Student: The target is a bacterial rhodanese domain-containing protein: MDEFGITAGEVKSRIKSGEKLFFVNLRHHQDWDLAVMKVKGALRVPDDGLDQHLAEIPRDRPIIVYSTCPGDEPSLRAVRFLQQQGWNDAHFLIGGFNKYCEAGLPVEEVGVGNTSKKLRGL

The starting nanobody, numbered sequentially along its chain, is: EVQLVESGGGLVQPGGSLTLSCAASGFTFSDAFMAWYRQAPGKKRELVAGVLSERVIGYMDSVKGRFTISRDNAKNSVYLQMNSLRAEDTAVYYCAATTIAGGVKKYWGQGTLVTVSS

The predicted pose of the binder on its target:
């Protein structure tokens, strides 16, 4: 287990207990079919632009960082950055969006303005 | 077992039209993201068009205005109407499905060849 990792099972348990978690989606450009869906309520940020979106991330609740990319390394890097910036209760989702969906947790459509260039025209 | 079966490919002259069909089974079709990809010889497979819902439909730039993707959830089918075909549209076209219930999974059909030639 990585130091800052949280499983989808742990996320599900915390939500069921009434915890308010804040999800940050590290957007990548390669898989637009997954770019049209996100964790319900997640803030989407470019994977190379998290530092420009810090004001949008609350400091009063746990932060869960995830991506749709294979591997957890970008999410772990983002969590370490958030920890250095004072988000002491920041975690990355082990197995990312895939494990979230396996756990049956709620997702939503990304709006037209949040989709890739190829999805314009809706 | 998931199956995606494409049909409708063939030889057509430039400026002509074809309709591709994809019959799907083995998953909850109405919840899946459905797409058409194509691959020309020596090129990478590329996304042509995708549809999730009435609000979420998209096209690659070079086919906008010429191609229309649609889906019929009652028939578990997705279609690609291709009009004003050009030689550069020649490729094997693949139906693809992405499902998220129970985990993210992507499925591919076997492909159907479209040849646009004088």
């Amino acid at each position: 287990m990585d130091e800052f990792g949280i499983t989808a099972g742990e996320v599900k348990s915390r939500i069921k207990s009434g915890e308010k978690l804040f999800f940050v989606n590290l957007r990548h450009h390669q898989d637009w079919d997954l770019a049209v869906m996100k964790v319900k309520g997640a803030l989407r940020v470019p994977d190379d632009g998290l530092d420009q979106h810090l004001a949008e991330i609350p400091r009063d609740r746990p932060i869960i960082v995830y991506s749709t990319c294979p591997g957890d390394e970008p999410s772990l890097r983002a969590v370490r950055f958030l920890q250095q910036q004072g988000w002491n209760d920041a975690h990355f989702l082990i197995g990312g969006f895939n494990k979230y969906c396996e756990a049956g947790l709620p997702v939503e459509e990304v709006g037209v303005g949040n989709t890739s260039k190829k999805l314009r025209g809706l | 077992e998931v199956q995606l079966v494409e049909s409708g490919g063939g030889l057509v002259q430039p400026g002509g039209s074809l309709t591709l069909s994809c019959a799907a089974s083995g998953f909850t079709f109405s919840d899946a993201f459905m797409a058409w990809y194509r691959q020309a010889p020596g090129k990478k497979r590329e996304l042509v068009a995708g549809v999730l819902s009435e609000r979420v439909i998209g096209y690659m730039d070079s086919v906008k205005g010429r191609f229309t993707i649609s889906r019929d959830n009652a028939k578990n089918s997705v279609y690609l109407q291709m009009n004003s075909l050009r030689a550069e549209d020649t490729a094997v076209y693949y139906c693809a499905a992405t499902t998220i219930a129970g985990g993210v999974k992507k499925y591919w059909g076997q492909g159907t060849l479209v040849t646009v030639s004088s």

Tutor: Every structure and every effect on binding here is computed, not measured.

Student: Does predicted binding rise after G103S in the binder?

Tutor: No, it falls steeply. G103, in CDR3, only brushes target N98, C101 and E102, and with serine the nanobody has no reliable placement on the target. Glycine takes little room and allows backbone angles that other residues resist, so the loop may need either property here.

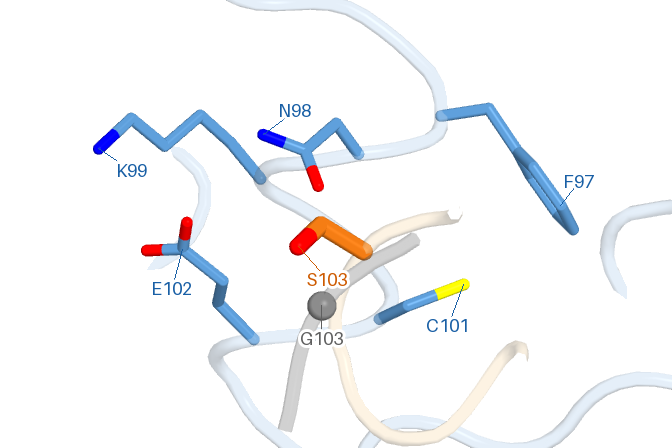
G103S, with the variant laid onto the earlier pose, showing the old residue in gray, the new in orange, and target F97, N98, K99, C101 and E102 in blue. These views use one predicted model apiece and draw its polar contacts as dashes; a bond that most other predictions lack is treated as absent in the text.

Student: Assuming the K106D variant were built, would it beat the reference, our best design so far?

Tutor: Probably not; it is predicted to fall far short. K106 in CDR3 forms a salt bridge with target D33. Aspartate would set one negative charge against another, which plausibly explains why no convincing complex emerges.

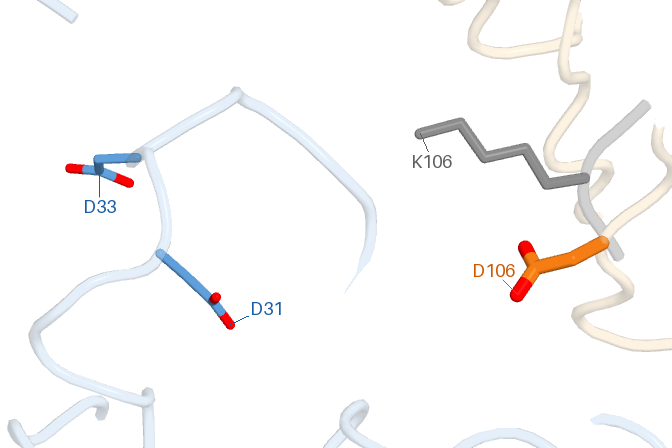
The binder's K106D mutation beside target D31 and D33.

Student: Is binding diminished when the binder carries D31R?

Tutor: No, it is predicted to be enhanced, and this variant becomes the reference. Neither aspartate nor arginine at this CDR1 position keeps a lasting contact with the target, so the contacts don't explain the gain. A longer-range effect of charge is possible, given the acidic residues at the target site, but that is a guess.

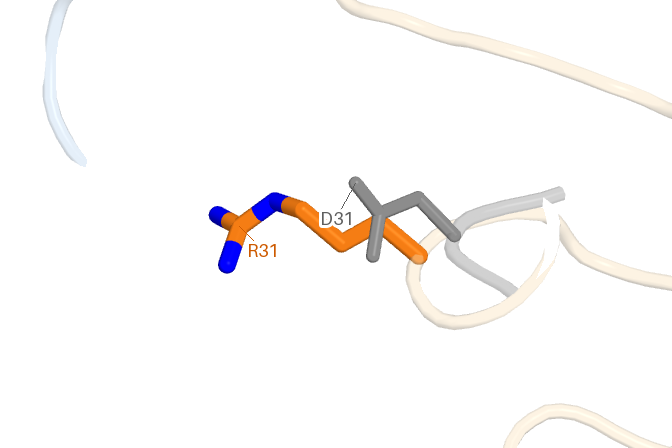
The binder's D31R mutation, with no target residue near enough to draw.

Student: With R31 in place, does Y59F gain or lose affinity?

Tutor: It loses a great deal of predicted affinity. Y59 in CDR2 grazes target K117, K118 and L119, while phenylalanine grazes only L119. Binder V104 picks up packing against target C101, but binder V56 loses its hold on target V36 and E109. Only a hydroxyl is removed, so perhaps that group helps position CDR2 in this design.

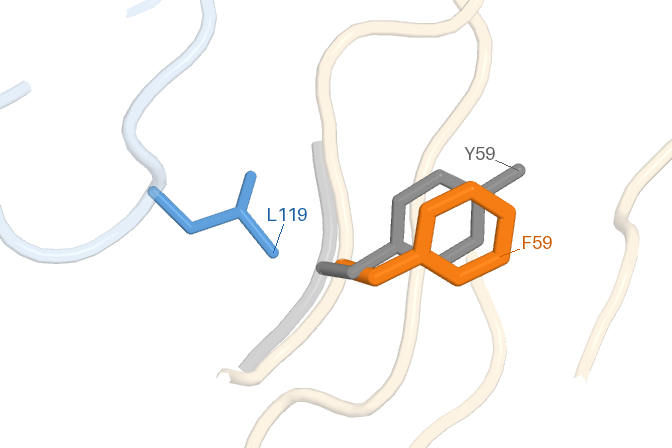
Y59F beside target L119.

Student: Comment on whether G58E favours or disfavours binding.

Tutor: It does neither in the prediction, so the reference keeps glycine. G58 in CDR2 lightly touches target L119, whereas glutamate rests against target W32. An added contact need not help; here the cost of partly shielding a charge from water may offset it.

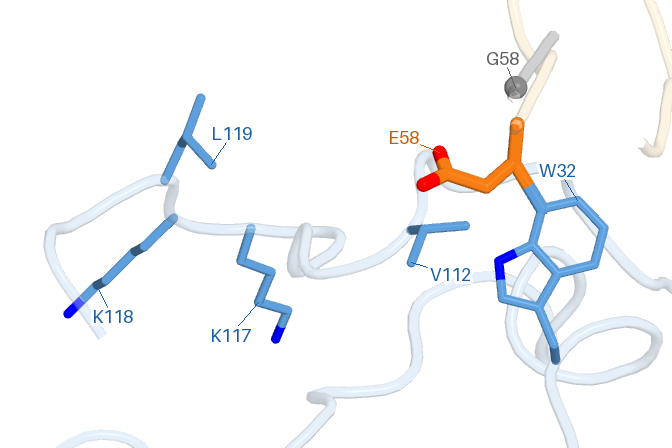
G58E with target W32, V112, K117, K118 and L119.

Student: Pick the right word for the G50V variant's predicted binding: stronger or weaker?

Tutor: Weaker, by a wide margin. G50 in CDR2 makes no consistent contact with the target, yet valine leaves the complex without a trustworthy arrangement. Lost contacts can't account for that. A branched side chain may crowd either its neighbours or the approaching target.

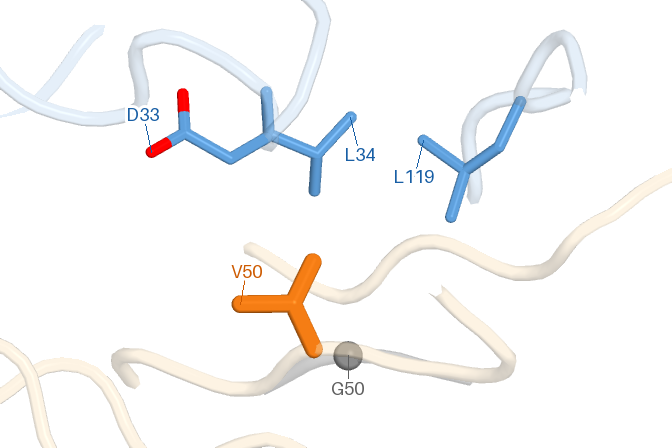
G50V with target D33, L34 and L119.

Student: Determine whether computed binding rises after T98N.

Tutor: No, it drops sharply. Binder T98, in CDR3, hydrogen-bonds to target D33, and the variant has no dependable binding mode. Asparagine can also donate hydrogen bonds, but its amide reaches farther than threonine's hydroxyl, so the site probably needs a particular geometry as well as polarity.

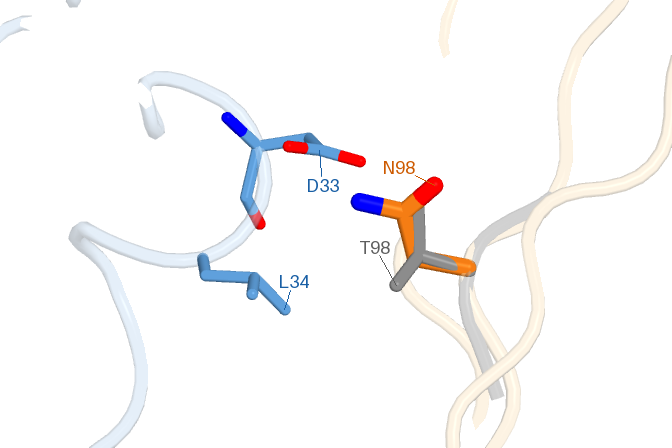
The binder's T98N mutation, laid onto the earlier pose, with target D33 and L34.

Student: If the L52V variant were built, would it outdo the reference?

Tutor: Probably not; it is expected to fall short. L52 in CDR2 lies against target V36, M37 and E109, and valine keeps only E109. Binder I57 gains contact with target V36, but binder F33 and V56 both lose it, and V56 also leaves E109. Leucine's extra length seems to help seat the loop on this hydrophobic patch.

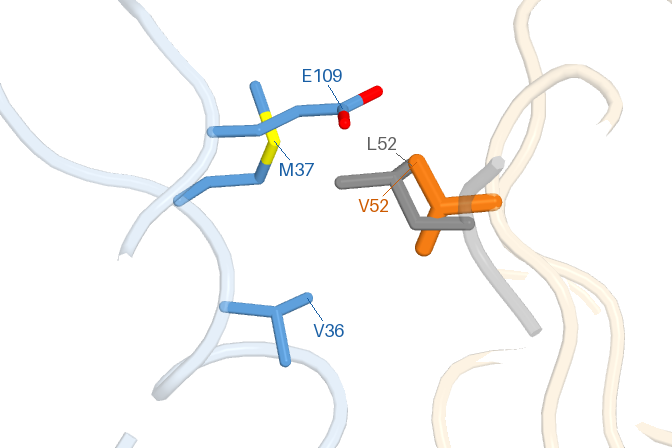
L52V with target V36, M37 and E109.

Student: Is binding diminished in the S53N variant?

Tutor: Yes, the prediction has it greatly diminished. S53 in CDR2 hydrogen-bonds to target E109, and with asparagine the binder's position becomes uncertain. As at binder position 98, a bulkier amide apparently cannot replace a compact hydroxyl facing a carboxylate.

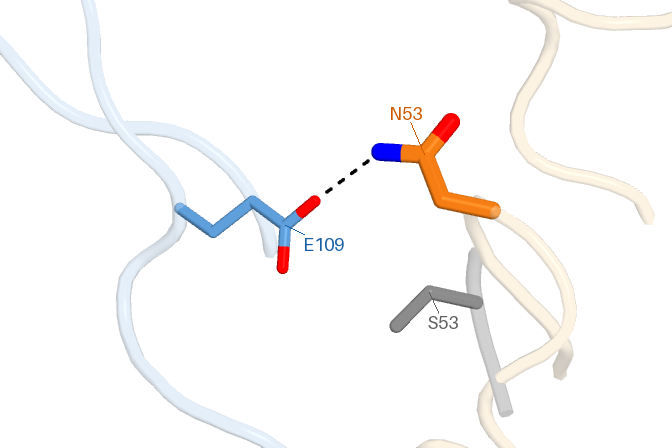
S53N beside target E109.

Student: Tell me whether Y59R gains or loses affinity.

Tutor: Its modelled affinity drops heavily. Tyrosine's light contacts with target K117, K118 and L119 vanish, and binder V56 again comes away from target V36 and E109. The lysines might repel arginine, but neutral phenylalanine causes the same loss at V56, so a disturbed CDR2 fits both results better.

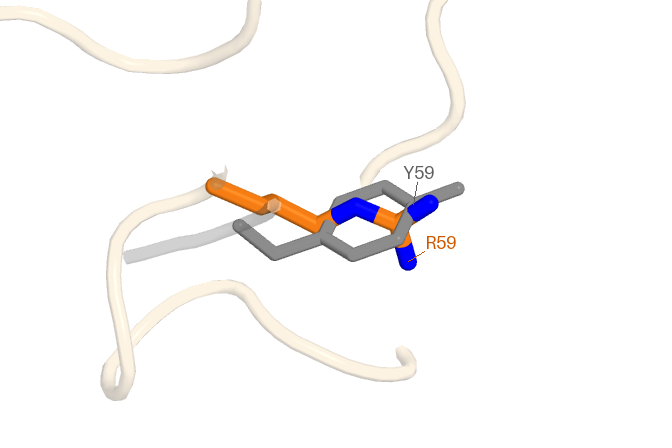
Y59R, with no target residue near enough to draw.

Student: Does V56N favour or disfavour binding?

Tutor: It favours predicted binding, and N56 joins R31 in the reference. Valine at this CDR2 position nestles against target V36 and E109. Asparagine preserves both contacts and adds hydrogen bonds to E109 and to the backbone of target V110. The gain likely comes from pairing with those polar groups without giving up packing.

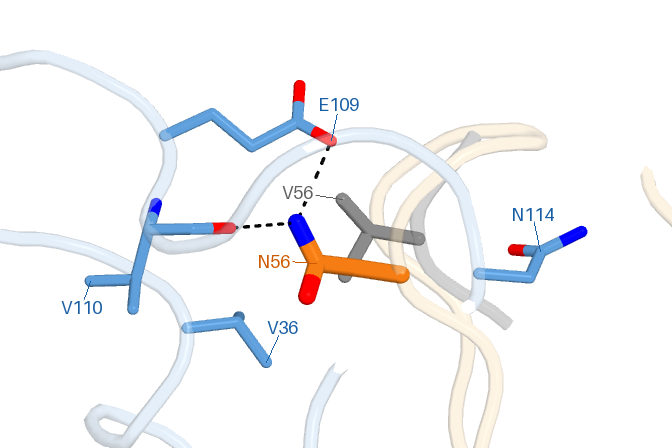
V56N with target V36, E109, V110 and N114.

Student: Which word suits binding after I100V: stronger or weaker?

Tutor: Stronger, as modelled, so this mutation is carried forward too. I100 in CDR3 sits against target M37, C101 and V107. Valine keeps M37 and C101 and trades V107 for F97. Being one carbon smaller, still hydrophobic and still branched, it may settle more comfortably into this nonpolar patch.

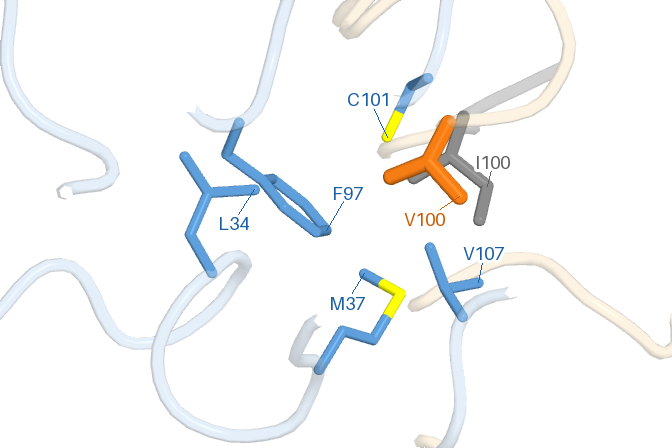
I100V with target L34, M37, F97, C101 and V107.

Student: Does binding rise after G102V?

Tutor: No, it is predicted to fall. Glycine and valine at this CDR3 position both just skim target C101 and E102, so the contacts offer no explanation. Valine might strain a turn that glycine makes easily.

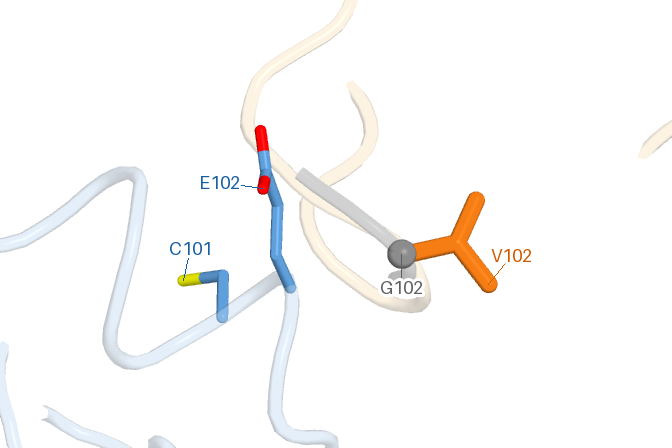
The binder's G102V mutation beside target C101 and E102.

Student: Assuming Y59L were built, would it beat the reference?

Tutor: Probably not; they are predicted to be about even, so tyrosine stays. Y59 now brushes target W32 and L122, while leucine has no persistent contact. This reference carries N56 and V100, unlike the one used for phenylalanine and arginine. The hydrogen bonds of N56 may make CDR2 less dependent on tyrosine, but no step separates that from leucine simply being better tolerated.

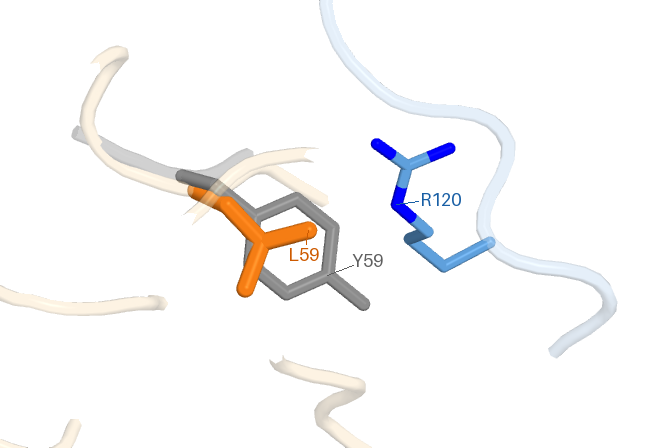
Y59L, with the old binder laid onto the new pose, beside target R120.

Student: Is binding diminished by G58S?

Tutor: No, computed binding is undiminished, though no better, and the reference stands. Glycine now grazes target W32 and L122, and serine leans more fully on W32. As with glutamate, reaching that tryptophan from here brings no evident benefit.

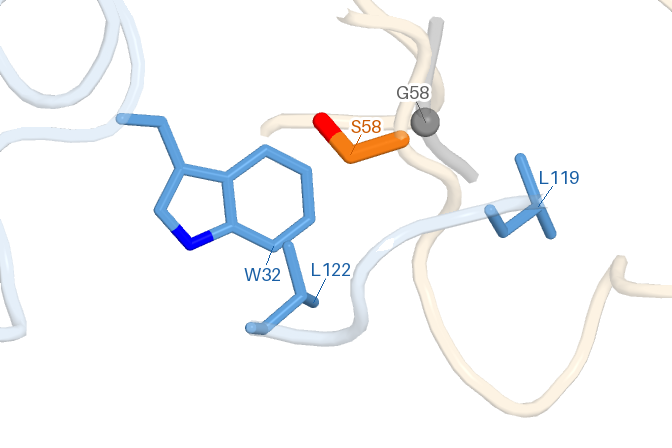
G58S with target W32, L119 and L122.

Student: Does the K106G variant gain or lose affinity?

Tutor: It suffers a large predicted loss. Glycine removes the salt bridge to target D33, and no credible bound structure remains. Since deleting the side chain is very costly, just as reversing its charge is, the attraction itself probably matters.

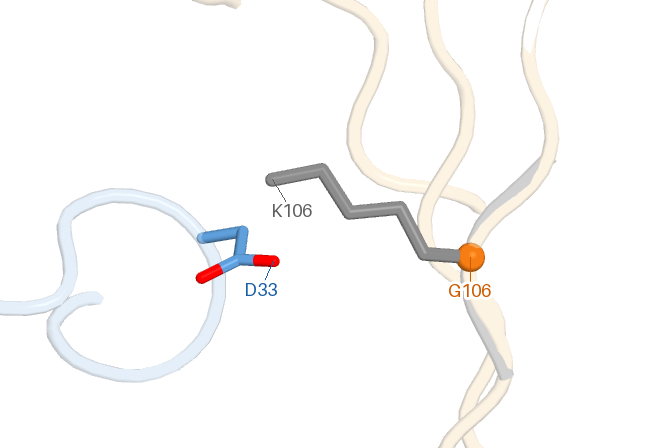
K106G, laid onto the earlier pose, beside target D33.

Student: Which design ranks highest overall?

Tutor: The D31R+V56N+I100V variant: EVQLVESGGGLVQPGGSLTLSCAASGFTFSRAFMAWYRQAPGKKRELVAGVLSERNIGYMDSVKGRFTISRDNAKNSVYLQMNSLRAEDTAVYYCAATTVAGGVKKYWGQGTLVTVSS

It is predicted to bind far better than the start, with moderate confidence in the modelled interface.

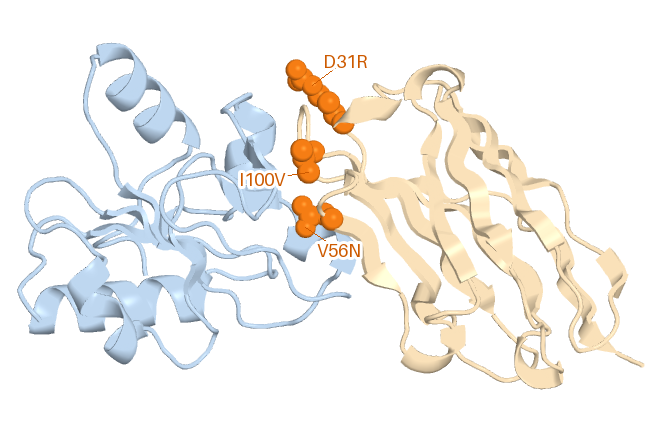
The whole final complex, with the target pale blue, the binder pale orange and the side chains of D31R+V56N+I100V as orange spheres.

Student: What does this target want from a binder?

Tutor: The predictions favour well-fitted partners for two acidic residues. Target D33 takes a positive charge from binder K106 and a hydrogen bond from T98. Target E109 takes hydrogen bonds from the binder's small S53 and from N56, which also reaches the target backbone at V110.

Around these, they favour hydrophobic side chains of suitable size. Binder F33 and L52 cover target V36, and framework L47 meets target W32. Binder V100 fits against target M37, F97 and C101, while binder V104 lies on target L34, F97 and N98, with a backbone hydrogen bond to N98. Leucine beats valine at 52, but valine beats isoleucine at 100. F33, L47 and V104 are never varied, so their roles rest on contacts alone.

Elsewhere on the binder, arginine is preferred to aspartate at 31, and position 58 accepts glutamate or serine without gain. Tyrosine is the safest choice at 59, though leucine matches it in the best design. The predictions argue against losing the positive charge at 106, swapping the hydroxyl side chains at 53 and 98 for asparagine, or adding bulk to the glycines at 50, 102 and 103.